# Fitting a helical minibinder to an SCP2 domain

A methionine on one of the target's helices stood out at the binding site, where side chains from two binder helices converged on it. The target was an SCP2 sterol-binding domain-containing protein from Actinomycetota, and the binder was a 64-residue minibinder. All structures and binding effects described here were computed, and none was measured at the bench.

Target sequence: MAKYLSQEWLDEGRKLSEEFPERPGASARMQYVVTGAPEGDVKYYWVLENGKIQESTLGEDANADFTITTTYDDSKKIQDGELDPNAAFMQGRMKVTGNMGKLMALMPLTQSPEYKAIQEKIRAVTDY

Starting binder: ERLRELARKLKEAVERGASPEEVRRLMDEVYAEFKRTPGEEVEEFLEELVPIMMRGYYYLEQNQ

Co-folded model of the target and the binder:
């Protein structure tokens, strides 16, 4: 079990992603901002290369392609599978800024069954 | 130009409750056209295009 939004939790997600097949061209630097977490706002980022997470780290990435911002409560609902991320975006509960072309190019990956399966595995190791 | 027309068709199909097969076909066409469109030409449309695609994915999720 890894505490949600900890470096250990990020490391588990990256390890689980190693099981994915490569997806050429699915590369981006993705910044996440979670507001209102119990100990304050949490920032972390992923570095994706060809569909696999190469780095997942607490902090800010000066070279981030785009940023996803959610509240802590909504982030838990998304992580638990209670709130569909597309619905969250349409309801204004998940905000995206930055390089929208990179986001558009990644949607076939992030909407894929393989990606959803990894999110389910991450849920199984997540301790709130 | 063509990307905007396809995106509009997709948006309208979702709004009218078209079959999942029609929505998926339109989404495939949008991606194919997106890949053919130079980034400079698509950039001003992306703020409109991304929500349309997310709505399409949500629609397909609910109709599986």
């Amino acid at each position: 079990m890894a505490k949600y939004l900890s470096q250990e939790w990020l490391d588990e997600g990256r390890k689980l992603s190693e099981e994915f097949p490569e997806r050429p061209g699915a590369s981006a630097r993705m910044q996440y901002v979670v507001t209102g977490a119990p100990e304050g706002d949490v920032k972390y980022y992923w570095v994706l290369e060809n569909g696999k997470i190469q780095e997942s780290t607490l902090g800010e990435d000066a070279n981030a392609d785009f940023t996803i911002t959610t509240t802590y409560d909504d982030s838990k609902k998304i992580q638990d599978g209670e709130l569909d991320p597309n619905a969250a975006f349409m309801q204004g509960r998940m905000k995206v800024t930055g390089n929208m072309g990179k986001l558009m190019a990644l949607m076939p990956l992030t909407q894929s069954p393989e990606y959803k399966a990894i999110q389910e595995k991450i849920r199984a190791v997540t301790d709130y | 130009e063509r990307l905007r027309e396809l995106a509009r068709k997709l948006k309208e199909a979702v709004e009218r409750g078209a079959s999942p097969e029609e929505v998926r076909r339109l989404m495939d066409e949008v991606y194919a056209e997106f890949k053919r469109t130079p980034g400079e030409e698509v950039e001003e449309f992306l703020e409109e295009l991304v929500p349309i695609m997310m709505r399409g994915y949500y629609y397909l999720e609910q109709n599986q």

That methionine, target M104, lay in a largely nonpolar patch with F89, M90, M100 and M107. Each mutant was built on the template, meaning the best design up to that point. Substitutions always refer to the binder.

## E29L, Y31F and E61Y

Binder Y31 lay against target M104 and P108 and hydrogen-bonded to the M104 backbone. Binder E61 formed a salt bridge with target K116 but sat near D84, while E29 had no lasting contact. The mutant was predicted to be helpful and became the template. F31 lost the hydrogen bond but added target A105, and Y61 rested on D84. Relief of repulsion between the two acidic residues may have contributed.

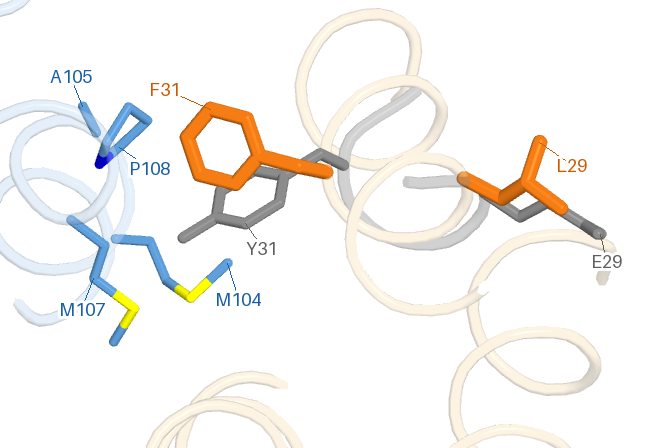
Y31F and E29L with target M104, A105, M107 and P108, showing old side chains in gray, new ones in orange and target residues in blue. Throughout, dashed lines are the polar contacts of just the one model drawn; the text goes by what most predictions agree on, which may be fewer bonds.

## F34L and Y61T

F34, on binder helix 2, touched target M104, and Y61, on helix 3, touched D84. This pair was computed to be strongly unfavorable. No reliable binding arrangement emerged, perhaps because the smaller side chains covered too little surface.

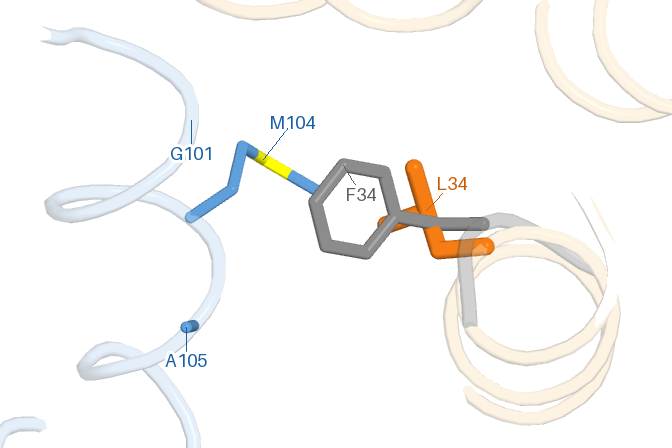
F34L overlaid on the template's pose, beside target G101, M104 and A105.

## P51T and Y57T

Along binder helix 3, P51 met target F89, and Y57 lay across M107 and Q111. The threonines were predicted to be very harmful. The binder could not be placed with confidence. Threonine is short and branched, and probably could not replace a tyrosine ring.

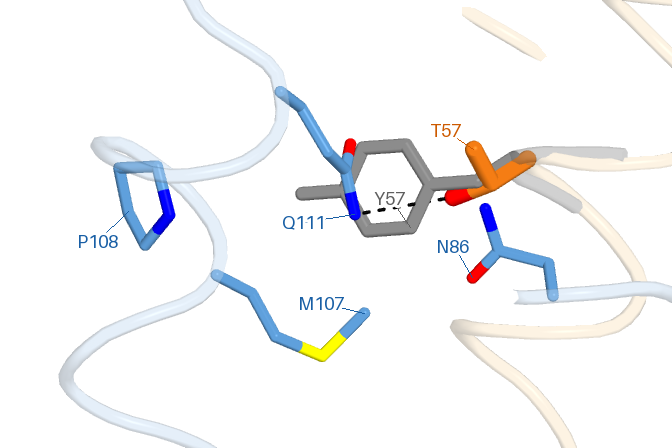
Y57T near target N86, M107, P108 and Q111.

## L49P, Y57K and Y58K

Binder L49 contacted target M104, Y57 contacted M107 and Q111, and Y58 contacted D84, A87 and M90. Together the substitutions were computed to be highly unfavorable, leaving no trustworthy pose. Proline may have distorted helix 3, and the lysines would have brought charge toward nonpolar surface.

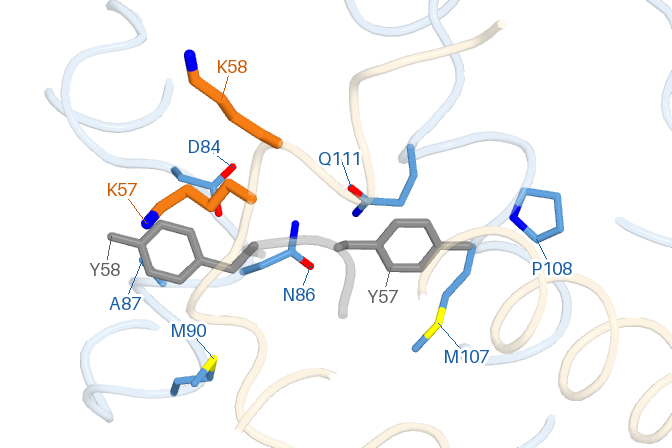
Y57K and Y58K overlaid on the template's pose, with target D84, A87, M90, M107 and Q111.

## G39E and M54F

Binder G39 made no stable contact, whereas M54 sat among target N86, F89 and M107. The result was computed to be favorable, and both substitutions were carried forward. F54 kept those partners and also reached target M94 and L103. Its rigid ring probably filled this hydrophobic hollow more fully, although E39 could have helped by stabilizing the helix.

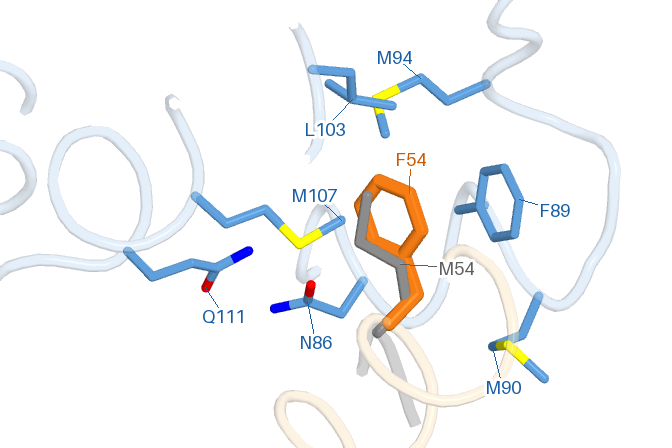
M54F among target N86, F89, M94, L103 and M107.

## P51M, F54L and Y57N

Binder P51 touched target F89, F54 occupied the hollow, and Y57 now met N86, M107 and Q111. This combination was predicted to be severely harmful. M51 had no steady partner, L54 retained only F89 and M107, and N57 hydrogen-bonded to N86 but lost M107. The new bond apparently could not compensate for the lost packing.

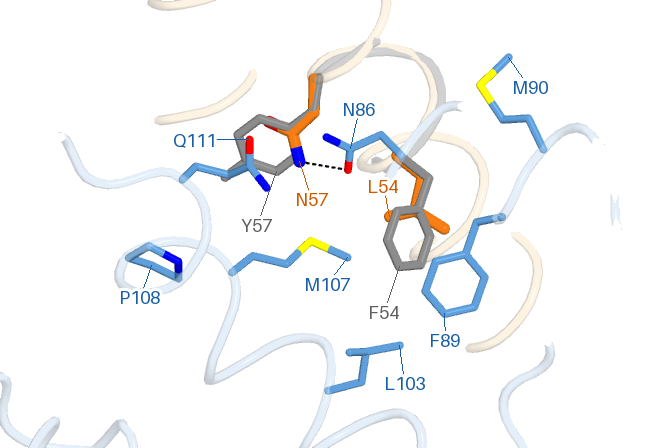
F54L and Y57N with target N86, F89, L103, M107 and Q111.

## F31H and P51V

In the template, F31 covered target M104, M107 and P108, and P51 leaned on F89. The mutant was computed to be unfavorable. The binder adopted a different pose, with H31 against target M90 and hydrogen-bonded to its backbone, and V51 on M107. The more polar histidine may have suited the original patch poorly.

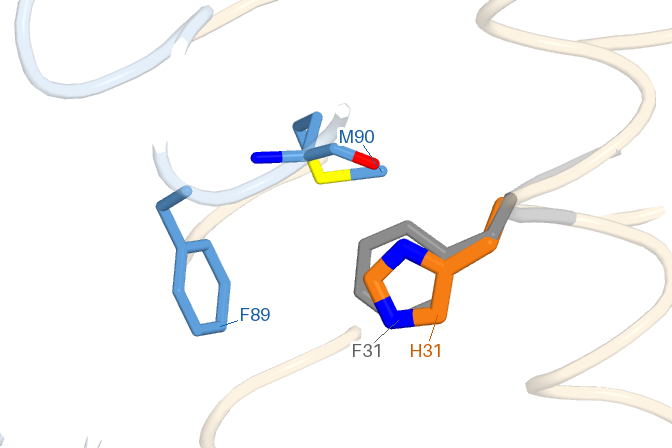
F31H near target F89 and M90, with the template overlaid on the mutant's pose.

## E1N and I52L

Neither E1, at the binder's N-terminus, nor I52, in helix 3, touched the target consistently. Changing them was predicted to be helpful, and this mutant became the template. The new residues also stayed off the interface, so the contacts did not explain the gain.

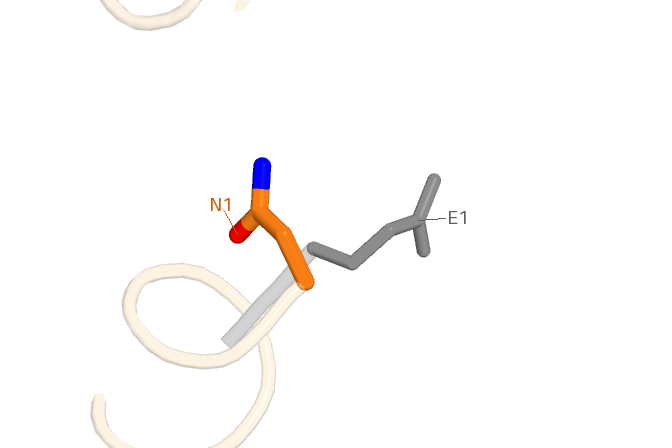
E1N, with no target residue close enough to draw.

## L46W, P51Y and F54S

Binder L46 rested on target M100 and G101, P51 rested on F89, and F54 reached in to M94 and L103. The set was computed to be markedly unfavorable. W46 added target M104 and Y51 added M90, but S54 touched only N86 and F89. Extra bulk elsewhere seemingly could not make up for a vacated hollow.

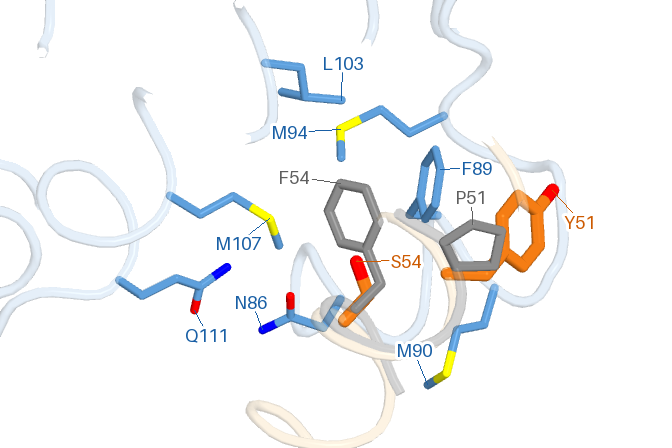
F54S and P51Y with target N86, F89, M90, M94 and L103.

## L46V, F54H and Y57T

Binder L46 bordered target M100 and G101, while F54 and Y57 shared N86 and M107 among their partners. These substitutions were predicted to be very harmful. No dependable pose was found, plausibly because each one removed nonpolar surface from the binding face of helix 3.

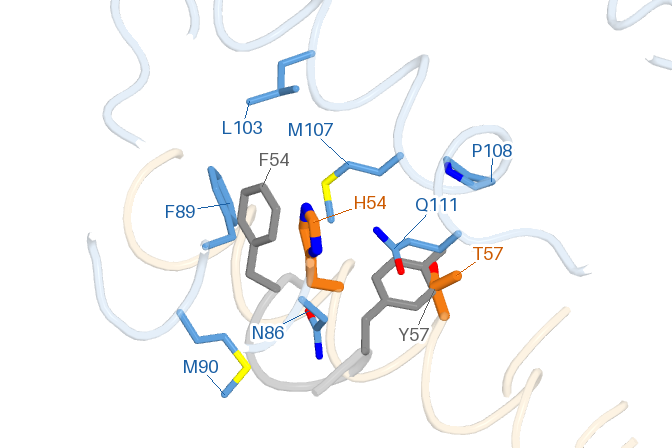
F54H and Y57T near target N86, F89, L103, M107 and Q111.

## K9E and Q62K

K9, in binder helix 1, and Q62, late in helix 3, lacked steady target partners. The pair was predicted to be harmless but offered no gain, so the template stayed. Neither new residue engaged the target, which probably explained the tolerance of altered charge.

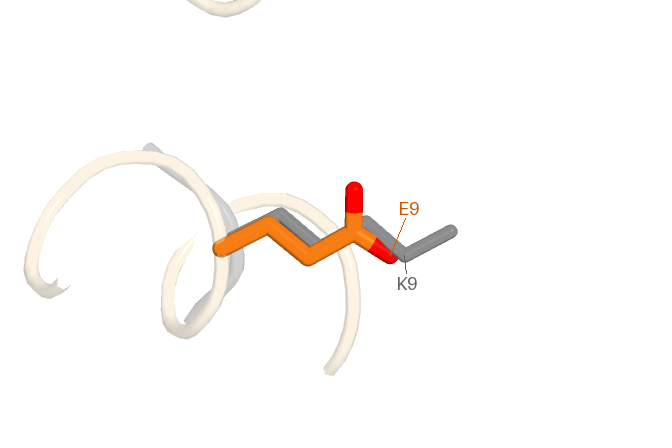
K9E, with no target residue in drawing range.

## L49M, Y57E and Y58E

Binder L49 lay on target M104, Y57 on N86, M107 and Q111, and Y58 on A87. Replacing all three was predicted to be severely harmful, and no credible complex resulted. The glutamates probably covered the nonpolar surface poorly and may have been repelled by target D84.

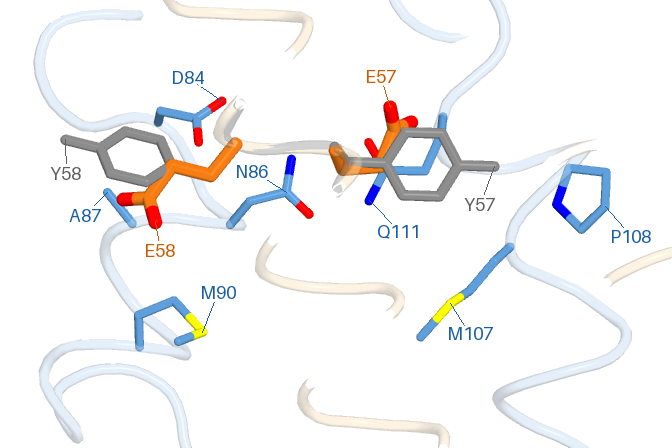
Y57E and Y58E overlaid on the template's pose, with target D84, N86, A87, M107 and Q111.

## F34S and Y58F

Binder F34 now spanned target G101, M104 and A105, and Y58 touched A87. The outcome was computed to be strongly unfavorable. The binder shifted to another pose, in which S34 met target M90 and made a backbone hydrogen bond to Q91, while F58 met M104. As with F34L, losing the ring at position 34 was a plausible cause.

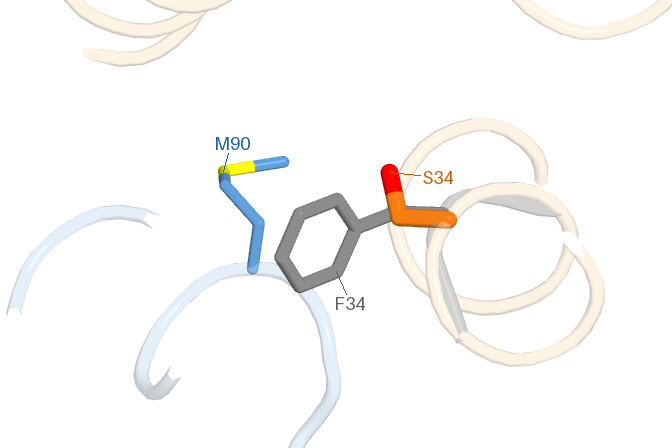
F34S beside target M90, with the template overlaid on the mutant's pose.

## V30I and R55K

Binder V30 only grazed target M104, and R55 lay against M90. These substitutions were predicted to be harmless, without improving on the template. I30 and K55 kept the same partners, likely because each resembled the residue it replaced.

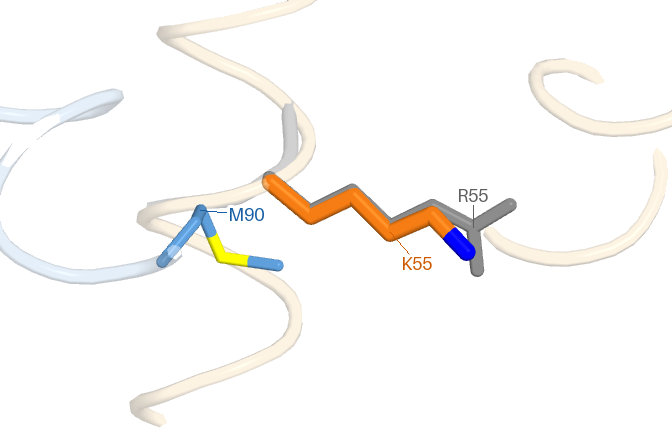
R55K next to target M90.

## R55K and Q62K

Binder R55 contacted target M90, while Q62 had no regular partner. The effect was computed to be neutral, and the template was retained. K55 still met M90, presumably through the nonpolar part of its chain, and K62 remained off the interface.

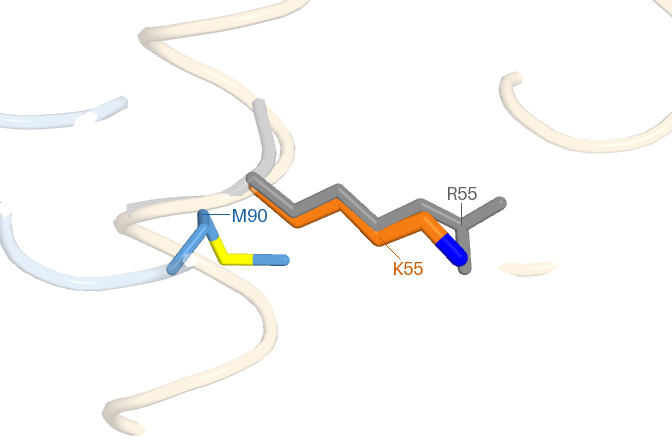
R55K alongside target M90.

## P51V and Y58A

Binder P51 sat against target F89, and Y58 against A87. The mutant was predicted to be harmless but no better, so it was not adopted. V51 touched both F89 and M90, and A58 met target N86. The ring at position 58 appeared dispensable, unless the valine offset its loss.

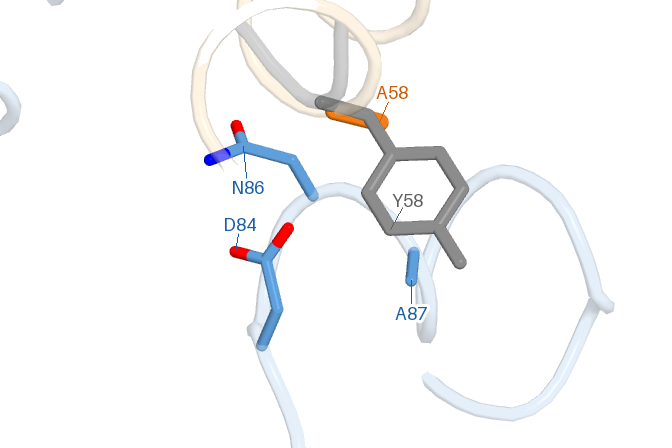
Y58A near target D84, N86 and A87.

## F54L and Y61H

Binder F54 contacted target N86, F89, M94, L103 and M107, and Y61 rested on D84. This pairing was computed to be highly unfavorable. H61 hydrogen-bonded to target D84 and K116, but L54 again kept only F89 and M107. The polar gains likely did not repay an underfilled hollow.

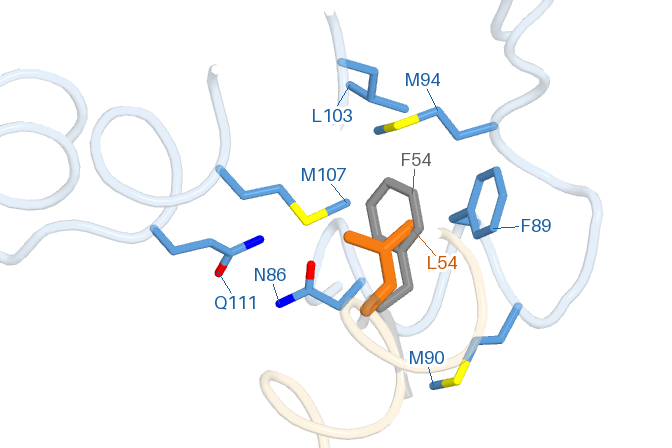
F54L among target N86, F89, M94, L103 and M107.

## F54T and Y61H

The same binder residues were changed, F54 in the hollow and Y61 beside target D84. The mutant was predicted to be harmful. T54 reached only target N86 and F89, while H61 hydrogen-bonded to N86 and K116. Lost reach into the hollow was again a probable cause, though the contacts did not explain why threonine cost less than leucine.

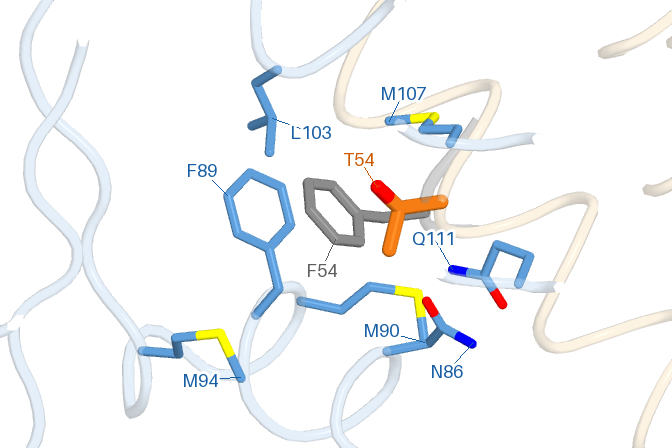
F54T among target N86, F89, M94, L103 and M107.

## The final design

The best design was the template made by E1N and I52L, which also carried E29L, Y31F, G39E, M54F and E61Y. It was computed to be far more favorable than the starting binder, with a confidently predicted interface.

Final binder: NRLRELARKLKEAVERGASPEEVRRLMDLVFAEFKRTPEEEVEEFLEELVPLMFRGYYYLYQNQ

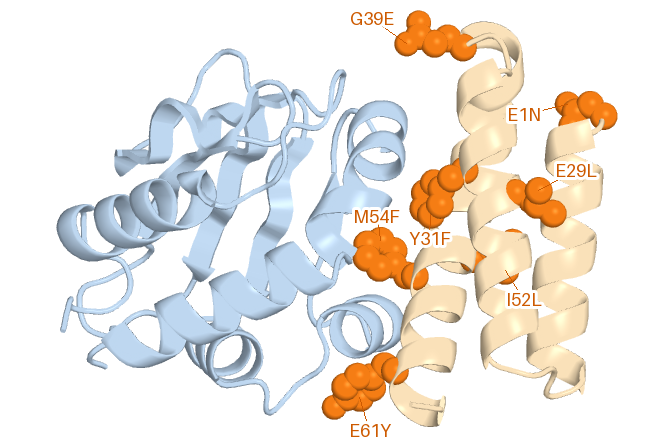
The final complex, with the target in pale blue, the binder in pale orange and side chains that differ from the start as orange spheres.

## What this target wants from a binder

The predictions favored a nonpolar, aromatic face laid over the target's methionines. Binder position 54 did best with phenylalanine, which reached target M94 and L103. Phenylalanines at binder positions 31 and 34 covered target M104, and tyrosine at 57 lay across N86, M107 and Q111. Binder L46, L49, V50 and M53 supplied the surrounding packing, and uncharged Y61 sat by target D84. Binder positions 51, 55 and 58 had some latitude, accepting valine, lysine and alanine respectively.

The predictions disfavored mutants with smaller or more polar side chains at binder positions 31, 34, 54 or 57, even when they gained hydrogen bonds. Because substitutions always came in groups, these single-position preferences remain inferences. They argued for keeping those four rings and avoiding paired charges of either sign at 57 and 58.